Client: What surface does this antibody Fv cover on its target, an anti-sigma factor antagonist from Spirochaetota?

The target sequence is: MKYVLEEGKGSVTIKIEEELLNTQNSEELKTILNELYIKGNRQIEMDLSRVKATNSSGIGKILFFYKKLSEEGGSLKIKAISKDLKETFKLLRLDKLFNL

The starting design is: VH: EVQLQQSGPELVQPGASVKISCKTSGYDFDDDFMHWVKQSHGKSLEWIGGILVRKGKTSYKQSFKDKATLTVDKSSSTAYMELNSLTSEDSAVYYCATIQDDYWGQGTLVTVSA VL: DILLTQSPAILSVSPGERVSFSCRASQSVIILLHWFQQRINGSPRLLIEYGSRLESGIPSRFSGSGSGTDFTLTINSVESEDIADYYCQQMMQLPVTFGSGTKLEIK

Modelled complex:
Amino acid sequence: MKYVLEEGKGSVTIKIEEELLNTQNSEELKTILNELYIKGNRQIEMDLSRVKATNSSGIGKILFFYKKLSEEGGSLKIKAISKDLKETFKLLRLDKLFNL
Amino acid sequence: EVQLQQSGPELVQPGASVKISCKTSGYDFDDDFMHWVKQSHGKSLEWIGGILVRKGKTSYKQSFKDKATLTVDKSSSTAYMELNSLTSEDSAVYYCATIQDDYWGQGTLVTVSA
Amino acid sequence: DILLTQSPAILSVSPGERVSFSCRASQSVIILLHWFQQRINGSPRLLIEYGSRLESGIPSRFSGSGSGTDFTLTINSVESEDIADYYCQQMMQLPVTFGSGTKLEIK
């Protein structure tokens, strides 16, 4: 999976450089998020501006980490999102969850 | 101040069609995903389908694909559901609902007489 | 389809009692489970979203817990206005599905 990490003060941003977040690369996303978590990151931002479509596996990974970080006083935020993916998020009420 | 005002009750014969309206106000209808839900008397809620207003893109529960047709009129901020080939099993209250702010219409009673 | 199993079908309690409603999903919905109240002749009303987030304007005696497959709605001290049917709903995958409901009765 193509991605970029940007470190800020107290947070890290992962930018997904894929147009499709499918079952295979969402497992890679899980691995990357786990590595960030193991390194002590608790404030994670996602840039999904290039992602046009996903499935339940991709959404599941994002939600799992949202819950995991929230339970530990951290956060998973959506920094940017494509118009097409935002429509998918609205379908599942995820826009309200992530304040999109 | 958000309102979903549904059309009034319908008494129809078997084999007929009915078109239920859901007029919205007080929010951005064009940016909405509108759901339709069936509730038969004394029974649970059943999702029929939904329509993404901006693109008119529909999703249906499989059992309703040949029964229901969802449309929108953006100029009047109104969603519609048409039910065709009505039988007594279609007698129910039908709701329109938004997901994002959890607003529901008052329901439309459809009664299919023998 | 994700099946939501609610239990019990009927809860009969006295005012002031604590009551819990169960919803079990046939597969994980993570946190995409929502609770609704429906009073007689009323439309459904959202109480709890994402398993535990109390909707604005809902009394604090309502709470939700759980994630994955097992979820609980709790009323800490039941009031007479709480007489209603209660439904869980999942939005993890289409079709959207609801539980069969639990009817709350006050003795």

Consultant: A mostly helical face, with a hydrophobic patch around Leu63, Leu91, Leu94 and Leu97, bordered by charged residues including Glu87, Lys90, Lys96 and a loop residue, Arg93. Numbering is sequential along each chain; binder residues carry VH or VL, and the rest are the target's. Every structure and outcome here comes from a model rather than a measurement.

Client: Does predicted binding survive VH Asp31→Trp, VL Leu32→Ile, VL Glu49→Arg and VL Tyr50→Phe intact?

Consultant: No, it weakens greatly. In the baseline, VH Asp31 pairs with Lys90, VL Leu32 touches Leu63 and Leu94, VL Glu49 pairs with Arg93 and Lys96, and VL Tyr50 hydrogen-bonds to the target's backbone. The candidate has no reliable placement, so its contacts are unknown. Losing two acids and a hydroxyl could hurt, but no single replacement can be blamed.

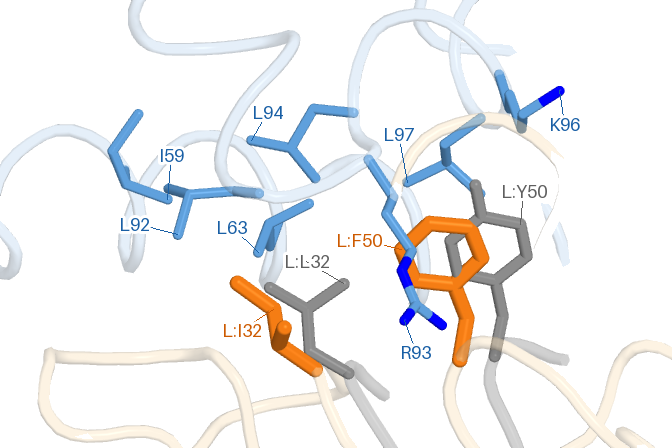
VL Tyr50→Phe and VL Leu32→Ile near Leu63, Arg93 and Leu97, with old side chains gray, new ones orange and target residues blue. Only one of the repeated predictions is pictured each time, with dashes for its possible hydrogen bonds; the text follows the consensus of the predictions, so the two can differ.

Client: Quick check on VL Met91→Thr: predicted gain, loss, or wash?

Consultant: A large gain, making this the baseline. Methionine rests against Arg93; threonine keeps that contact, touches Leu92 and hydrogen-bonds to its backbone. A short polar side chain seems well suited to that exposed backbone. VH Arg54 also gains a salt bridge with Glu87.

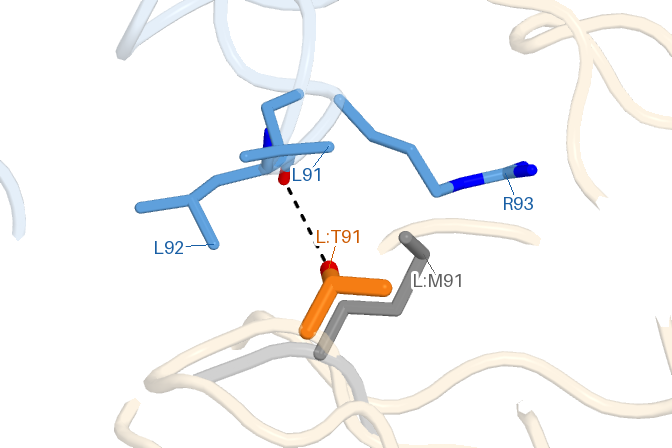
VL Met91→Thr beside Leu91, Leu92 and Arg93.

Client: Is the VL Leu94→Glu candidate modelled as a stronger binder than the baseline, or a weaker one?

Consultant: A much weaker one. Leucine lies against Leu91 and Leu92, whereas glutamate reaches only Leu91, and the VH Arg54 salt bridge disappears. A charge is probably costly beside these nonpolar side chains.

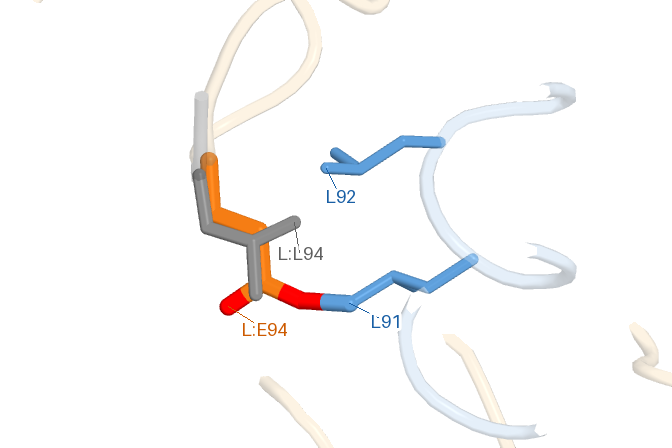
VL Leu94→Glu with Leu91 and Leu92.

Client: Tag the prediction for VH Asp31→Tyr, VL Ile30→Tyr, VL Glu49→Leu and VL Arg53→Ser together: better, worse or tie.

Consultant: Worse. VL Tyr30 adds Phe64 to its neighbors Gly60 and Leu63, but VH Tyr31 only grazes Lys90, and VL Leu49 touches Arg93 without either former salt bridge. VL Ser53 gives up marginal contacts, and VL Glu55 loses Lys96. The missing charge pairs may explain it, though the replacements cannot be separated.

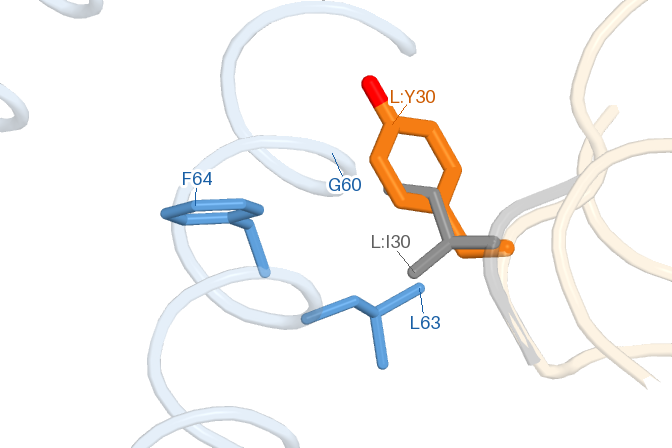
VL Ile30→Tyr near Gly60, Leu63 and Phe64.

Client: Is VL Glu49→His worth pursuing for binding?

Consultant: No, it is predicted to bind worse. Glutamate, a framework residue, bridges to both Arg93 and Lys96, while histidine makes no lasting contact. VL Tyr50 picks up Lys96 and VL Arg53 hydrogen-bonds to Tyr66, but these apparently cannot replace an acid facing two positive charges.

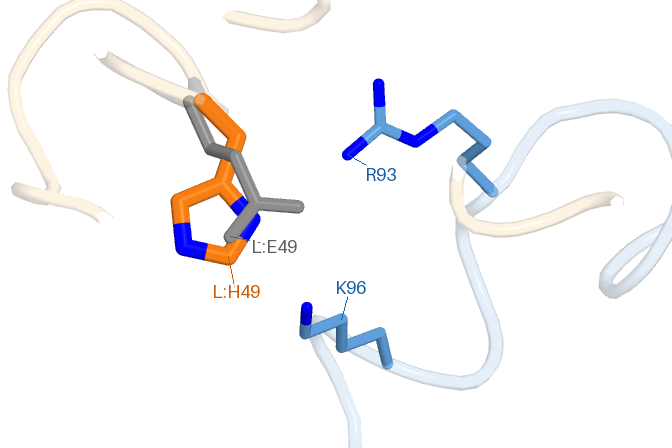
VL Glu49→His with Arg93 and Lys96.

Client: Does predicted binding come through VH Gln100→Asn intact?

Consultant: Yes, about unchanged, so the baseline stays. Glutamine makes a backbone hydrogen bond with Arg93; the shorter asparagine merely brushes Asp95 and Lys96. The VH Arg54 salt bridge and the VL Leu94 contact with Leu91 also go, so the contacts do not explain the tie.

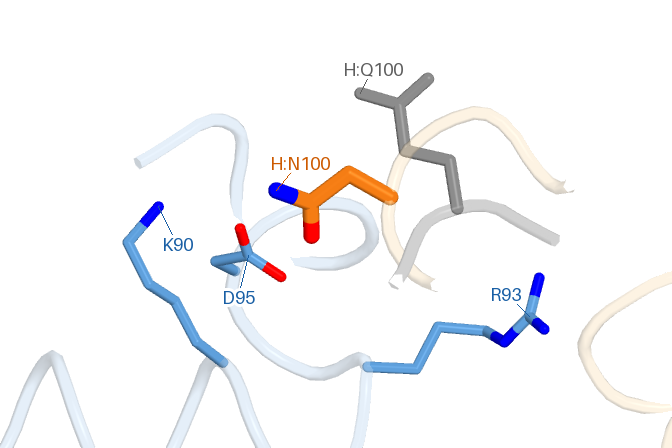
VH Gln100→Asn near Lys90, Arg93 and Asp95.

Client: VL Met92→Ile: gain, loss, or wash?

Consultant: A predicted loss. Methionine reaches Ile59 and Leu63, and isoleucine keeps only Leu63. Both are hydrophobic, so the shorter, branched shape is the likely problem.

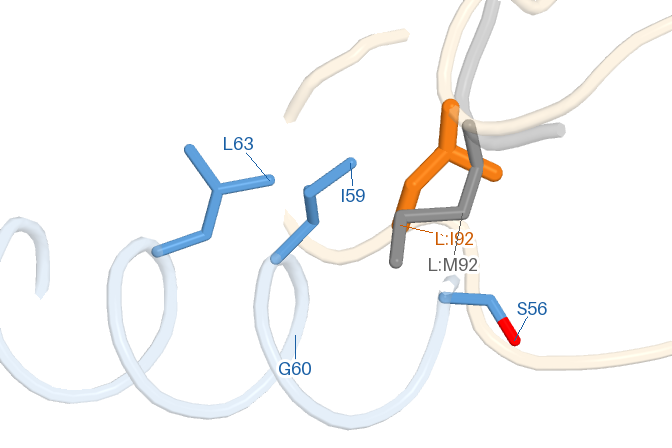
VL Met92→Ile facing Ser56, Ile59, Gly60 and Leu63.

Client: Which describes VL Leu94→Tyr, a stronger binder or a weaker one?

Consultant: A weaker one, by prediction. Tyrosine retains Leu91 and Leu92 and adds a hydrogen bond to the Leu91 backbone, while VH and VL neighbors shift: VL His34 bonds to Arg93, VH Arg54 loses Glu87, and VL Thr91 loses its hold on Leu92. The ring may be too bulky to leave that arrangement in place.

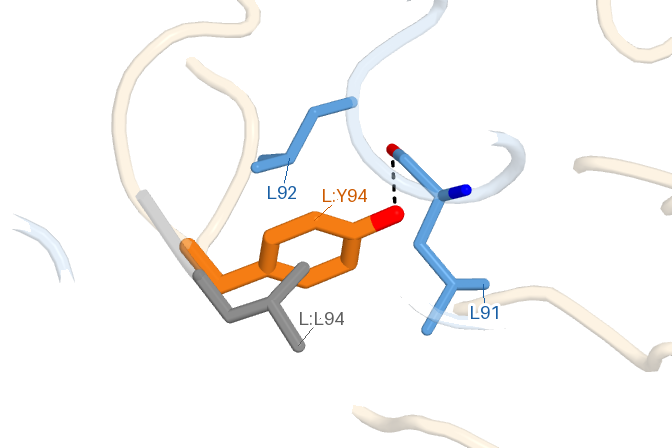
VL Leu94→Tyr with Leu91 and Leu92.

Client: How would you tag VL Met92→Phe: better, worse or tie?

Consultant: Better in the model, and it becomes the baseline. Phenylalanine keeps methionine's contacts with Ile59 and Leu63 and extends over Ser56 and Gly60. Glycine has no side chain, which probably leaves room for a flat ring to lie against the helix. VH Gln100 also settles against Asp95.

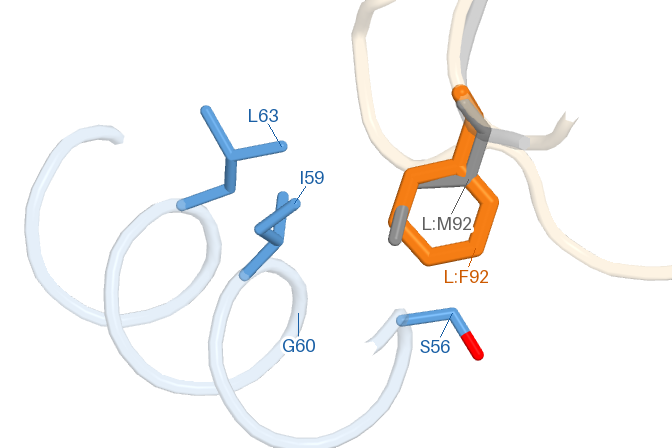
VL Met92→Phe facing Ser56, Ile59, Gly60 and Leu63.

Client: Is VL Ile30→Tyr on its own worth pursuing?

Consultant: No, it is expected to bind worse. Tyrosine touches Gly60 and Leu63, just as isoleucine does. Arg93 gains partners in VH Asp101 and VL Gln89, but VH Phe33 loses Lys90, VH Lys57 loses Glu87, and VH Gln100 loses Asp95. In this setting the ring seems to shift the binder without covering more target.

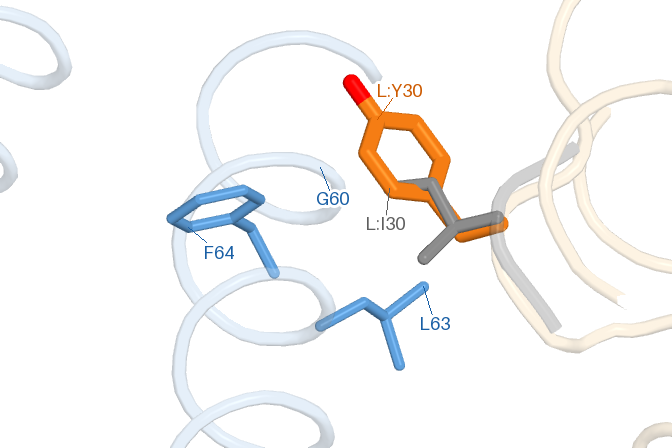
VL Ile30→Tyr beside Gly60, Leu63 and Phe64.

Client: Does predicted binding hold up under VL Ile30→Phe?

Consultant: No, it weakens. Phenylalanine adds Phe64 to the Gly60 and Leu63 contacts, while VH Gln100 slips off Asp95. The contacts offer no clear cause, but touching more residues is evidently not enough.

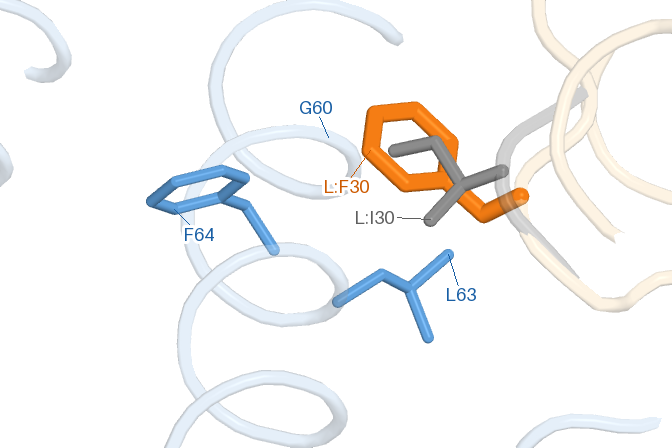
VL Ile30→Phe beside Gly60, Leu63 and Phe64.

Client: A quick check on VH Ile99→Leu: gain, loss, or wash?

Consultant: A computed loss. Isoleucine lies against Arg93 and makes a backbone hydrogen bond with it; leucine touches Lys90 instead. VH Phe33 loses Lys90, and VH Gln100 loses Asp95. Moving the branch point may be enough to reposition this part of CDR-H3.

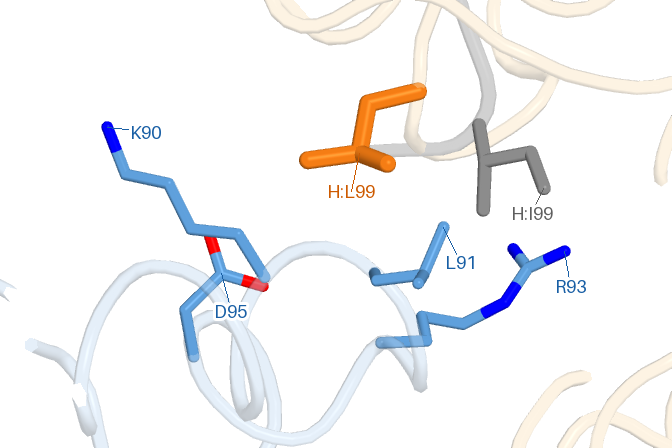
VH Ile99→Leu among Lys90, Arg93 and Asp95.

Client: Does VL Ile31→Ser make a stronger binder or a weaker one?

Consultant: A far weaker one, the model says. Isoleucine nestles against Tyr66, Lys67 and Leu97, and serine holds none of them. VL Ser67 also loses Lys67, and VH Gln100 loses Asp95. Serine is probably too small and polar to fill this spot between the two helices.

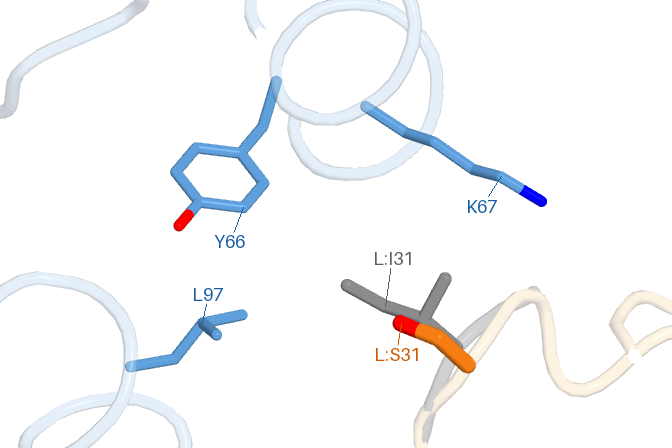
VL Ile31→Ser with Tyr66, Lys67 and Leu97.

Client: Better, worse or tie for VH Lys55→Trp?

Consultant: Predicted worse. Lysine forms salt bridges with Asp84 and Glu87, whereas tryptophan only leans on Lys83 and Glu87. VH Arg54 loses its bridge too, among other shifts. This acidic edge appears to prefer positive charge to bulk.

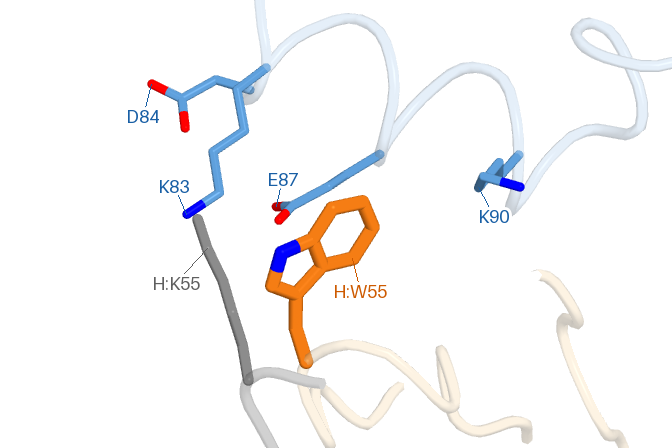
VH Lys55→Trp near Lys83, Asp84 and Glu87.

Client: Is the candidate with VH Val53→Pro, VH Lys57→Arg, VL Ile30→Tyr and VL Leu32→Met worth pursuing?

Consultant: Yes, it is predicted to bind better, and all four replacements enter the baseline. VH Arg57 keeps lysine's salt bridge with Glu87, presses against that residue and hydrogen-bonds to Thr88. VL Met32 adds Arg93 to Leu63 and Leu94, and VL Tyr30 adds Phe64. VH Pro53, like valine, has no stable target contact, and VH Ser59 now touches Leu91. No single replacement earns the credit. Since VL Tyr30 alone is unfavorable, it either depends on its companions or is outweighed by them.

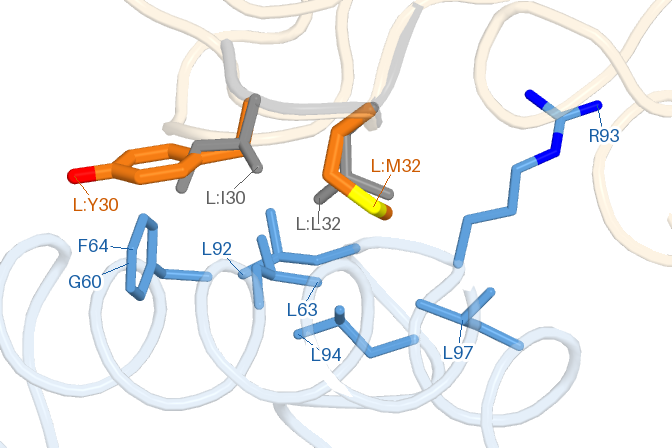
VL Leu32→Met and VL Ile30→Tyr near Leu63, Phe64, Arg93 and Leu94.

Client: Does predicted binding survive VL Thr91→Val intact?

Consultant: No, it drops. Valine has nearly threonine's shape and still touches Leu92, but it has no hydroxyl to hydrogen-bond to that backbone. This suggests the bond also matters in threonine's advantage over methionine.

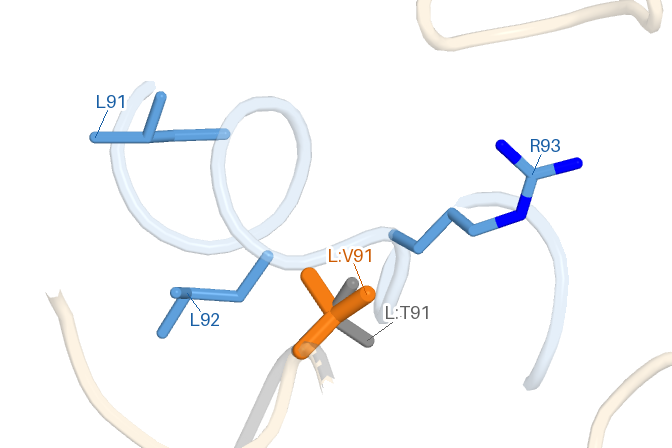
VL Thr91→Val beside Leu91, Leu92 and Arg93.

Client: And VH Phe33→Tyr: gain, loss, or wash?

Consultant: A predicted wash, so phenylalanine stays. Either ring rests on Lys90 and Leu91, and the added hydroxyl finds no target partner.

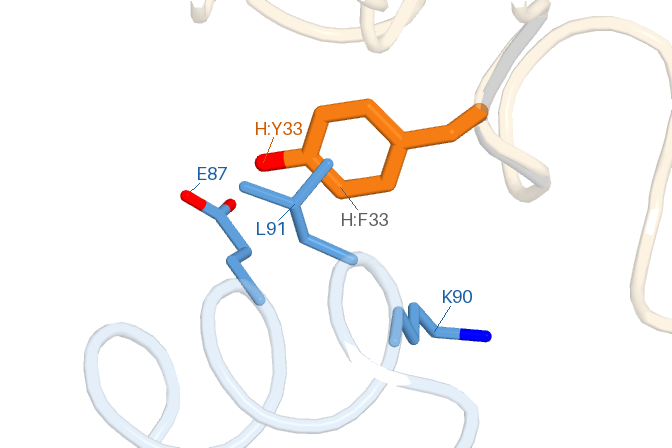
VH Phe33→Tyr near Glu87, Lys90 and Leu91.

Client: Which design is best overall?

Consultant: The one carrying VH Val53→Pro, VH Lys57→Arg, VL Ile30→Tyr, VL Leu32→Met, VL Met91→Thr and VL Met92→Phe. It is predicted to bind far better than the start, with a confidently modelled interface.

Its sequence is: VH: EVQLQQSGPELVQPGASVKISCKTSGYDFDDDFMHWVKQSHGKSLEWIGGILPRKGRTSYKQSFKDKATLTVDKSSSTAYMELNSLTSEDSAVYYCATIQDDYWGQGTLVTVSA VL: DILLTQSPAILSVSPGERVSFSCRASQSVYIMLHWFQQRINGSPRLLIEYGSRLESGIPSRFSGSGSGTDFTLTINSVESEDIADYYCQQTFQLPVTFGSGTKLEIK

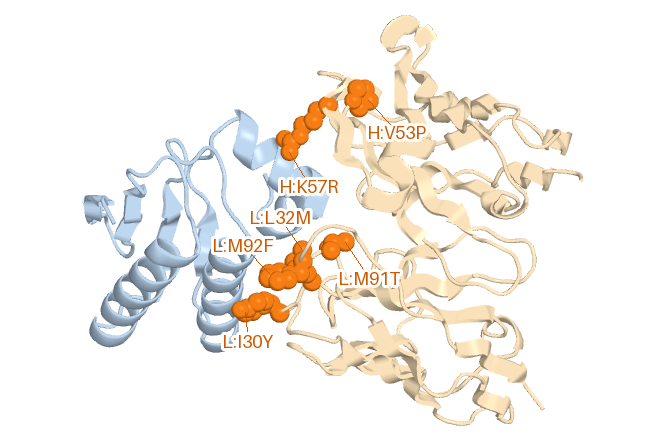
The final complex, with the target pale blue, the binder pale orange and side chains that differ from the start as orange spheres.

Client: What does this target want from a binder?

Consultant: The predictions favor hydrophobic side chains of the right shape: VL Phe92 over Ile59, Gly60 and Leu63, VL Ile31 against Tyr66, Lys67 and Leu97, and VL Leu94 on Leu91 and Leu92. They favor a small hydroxyl-bearing residue at VL 91 for the Leu92 backbone. They also favor opposite charges around the rim, with VL Glu49 facing Arg93 and Lys96, and VH Lys55 and its basic neighbors facing Asp84 and Glu87. VH Asp31 and VL Tyr50 make polar contacts worth keeping, though neither is changed alone.

The predictions disfavor removing those charge pairs, shortening VL 31 or VL 92, putting a charge or a ring at VL 94, swapping VH Ile99 for leucine, and adding a ring at VL 30 by itself. VH 33 and VH 100 each tolerate a conservative replacement, with no predicted gain.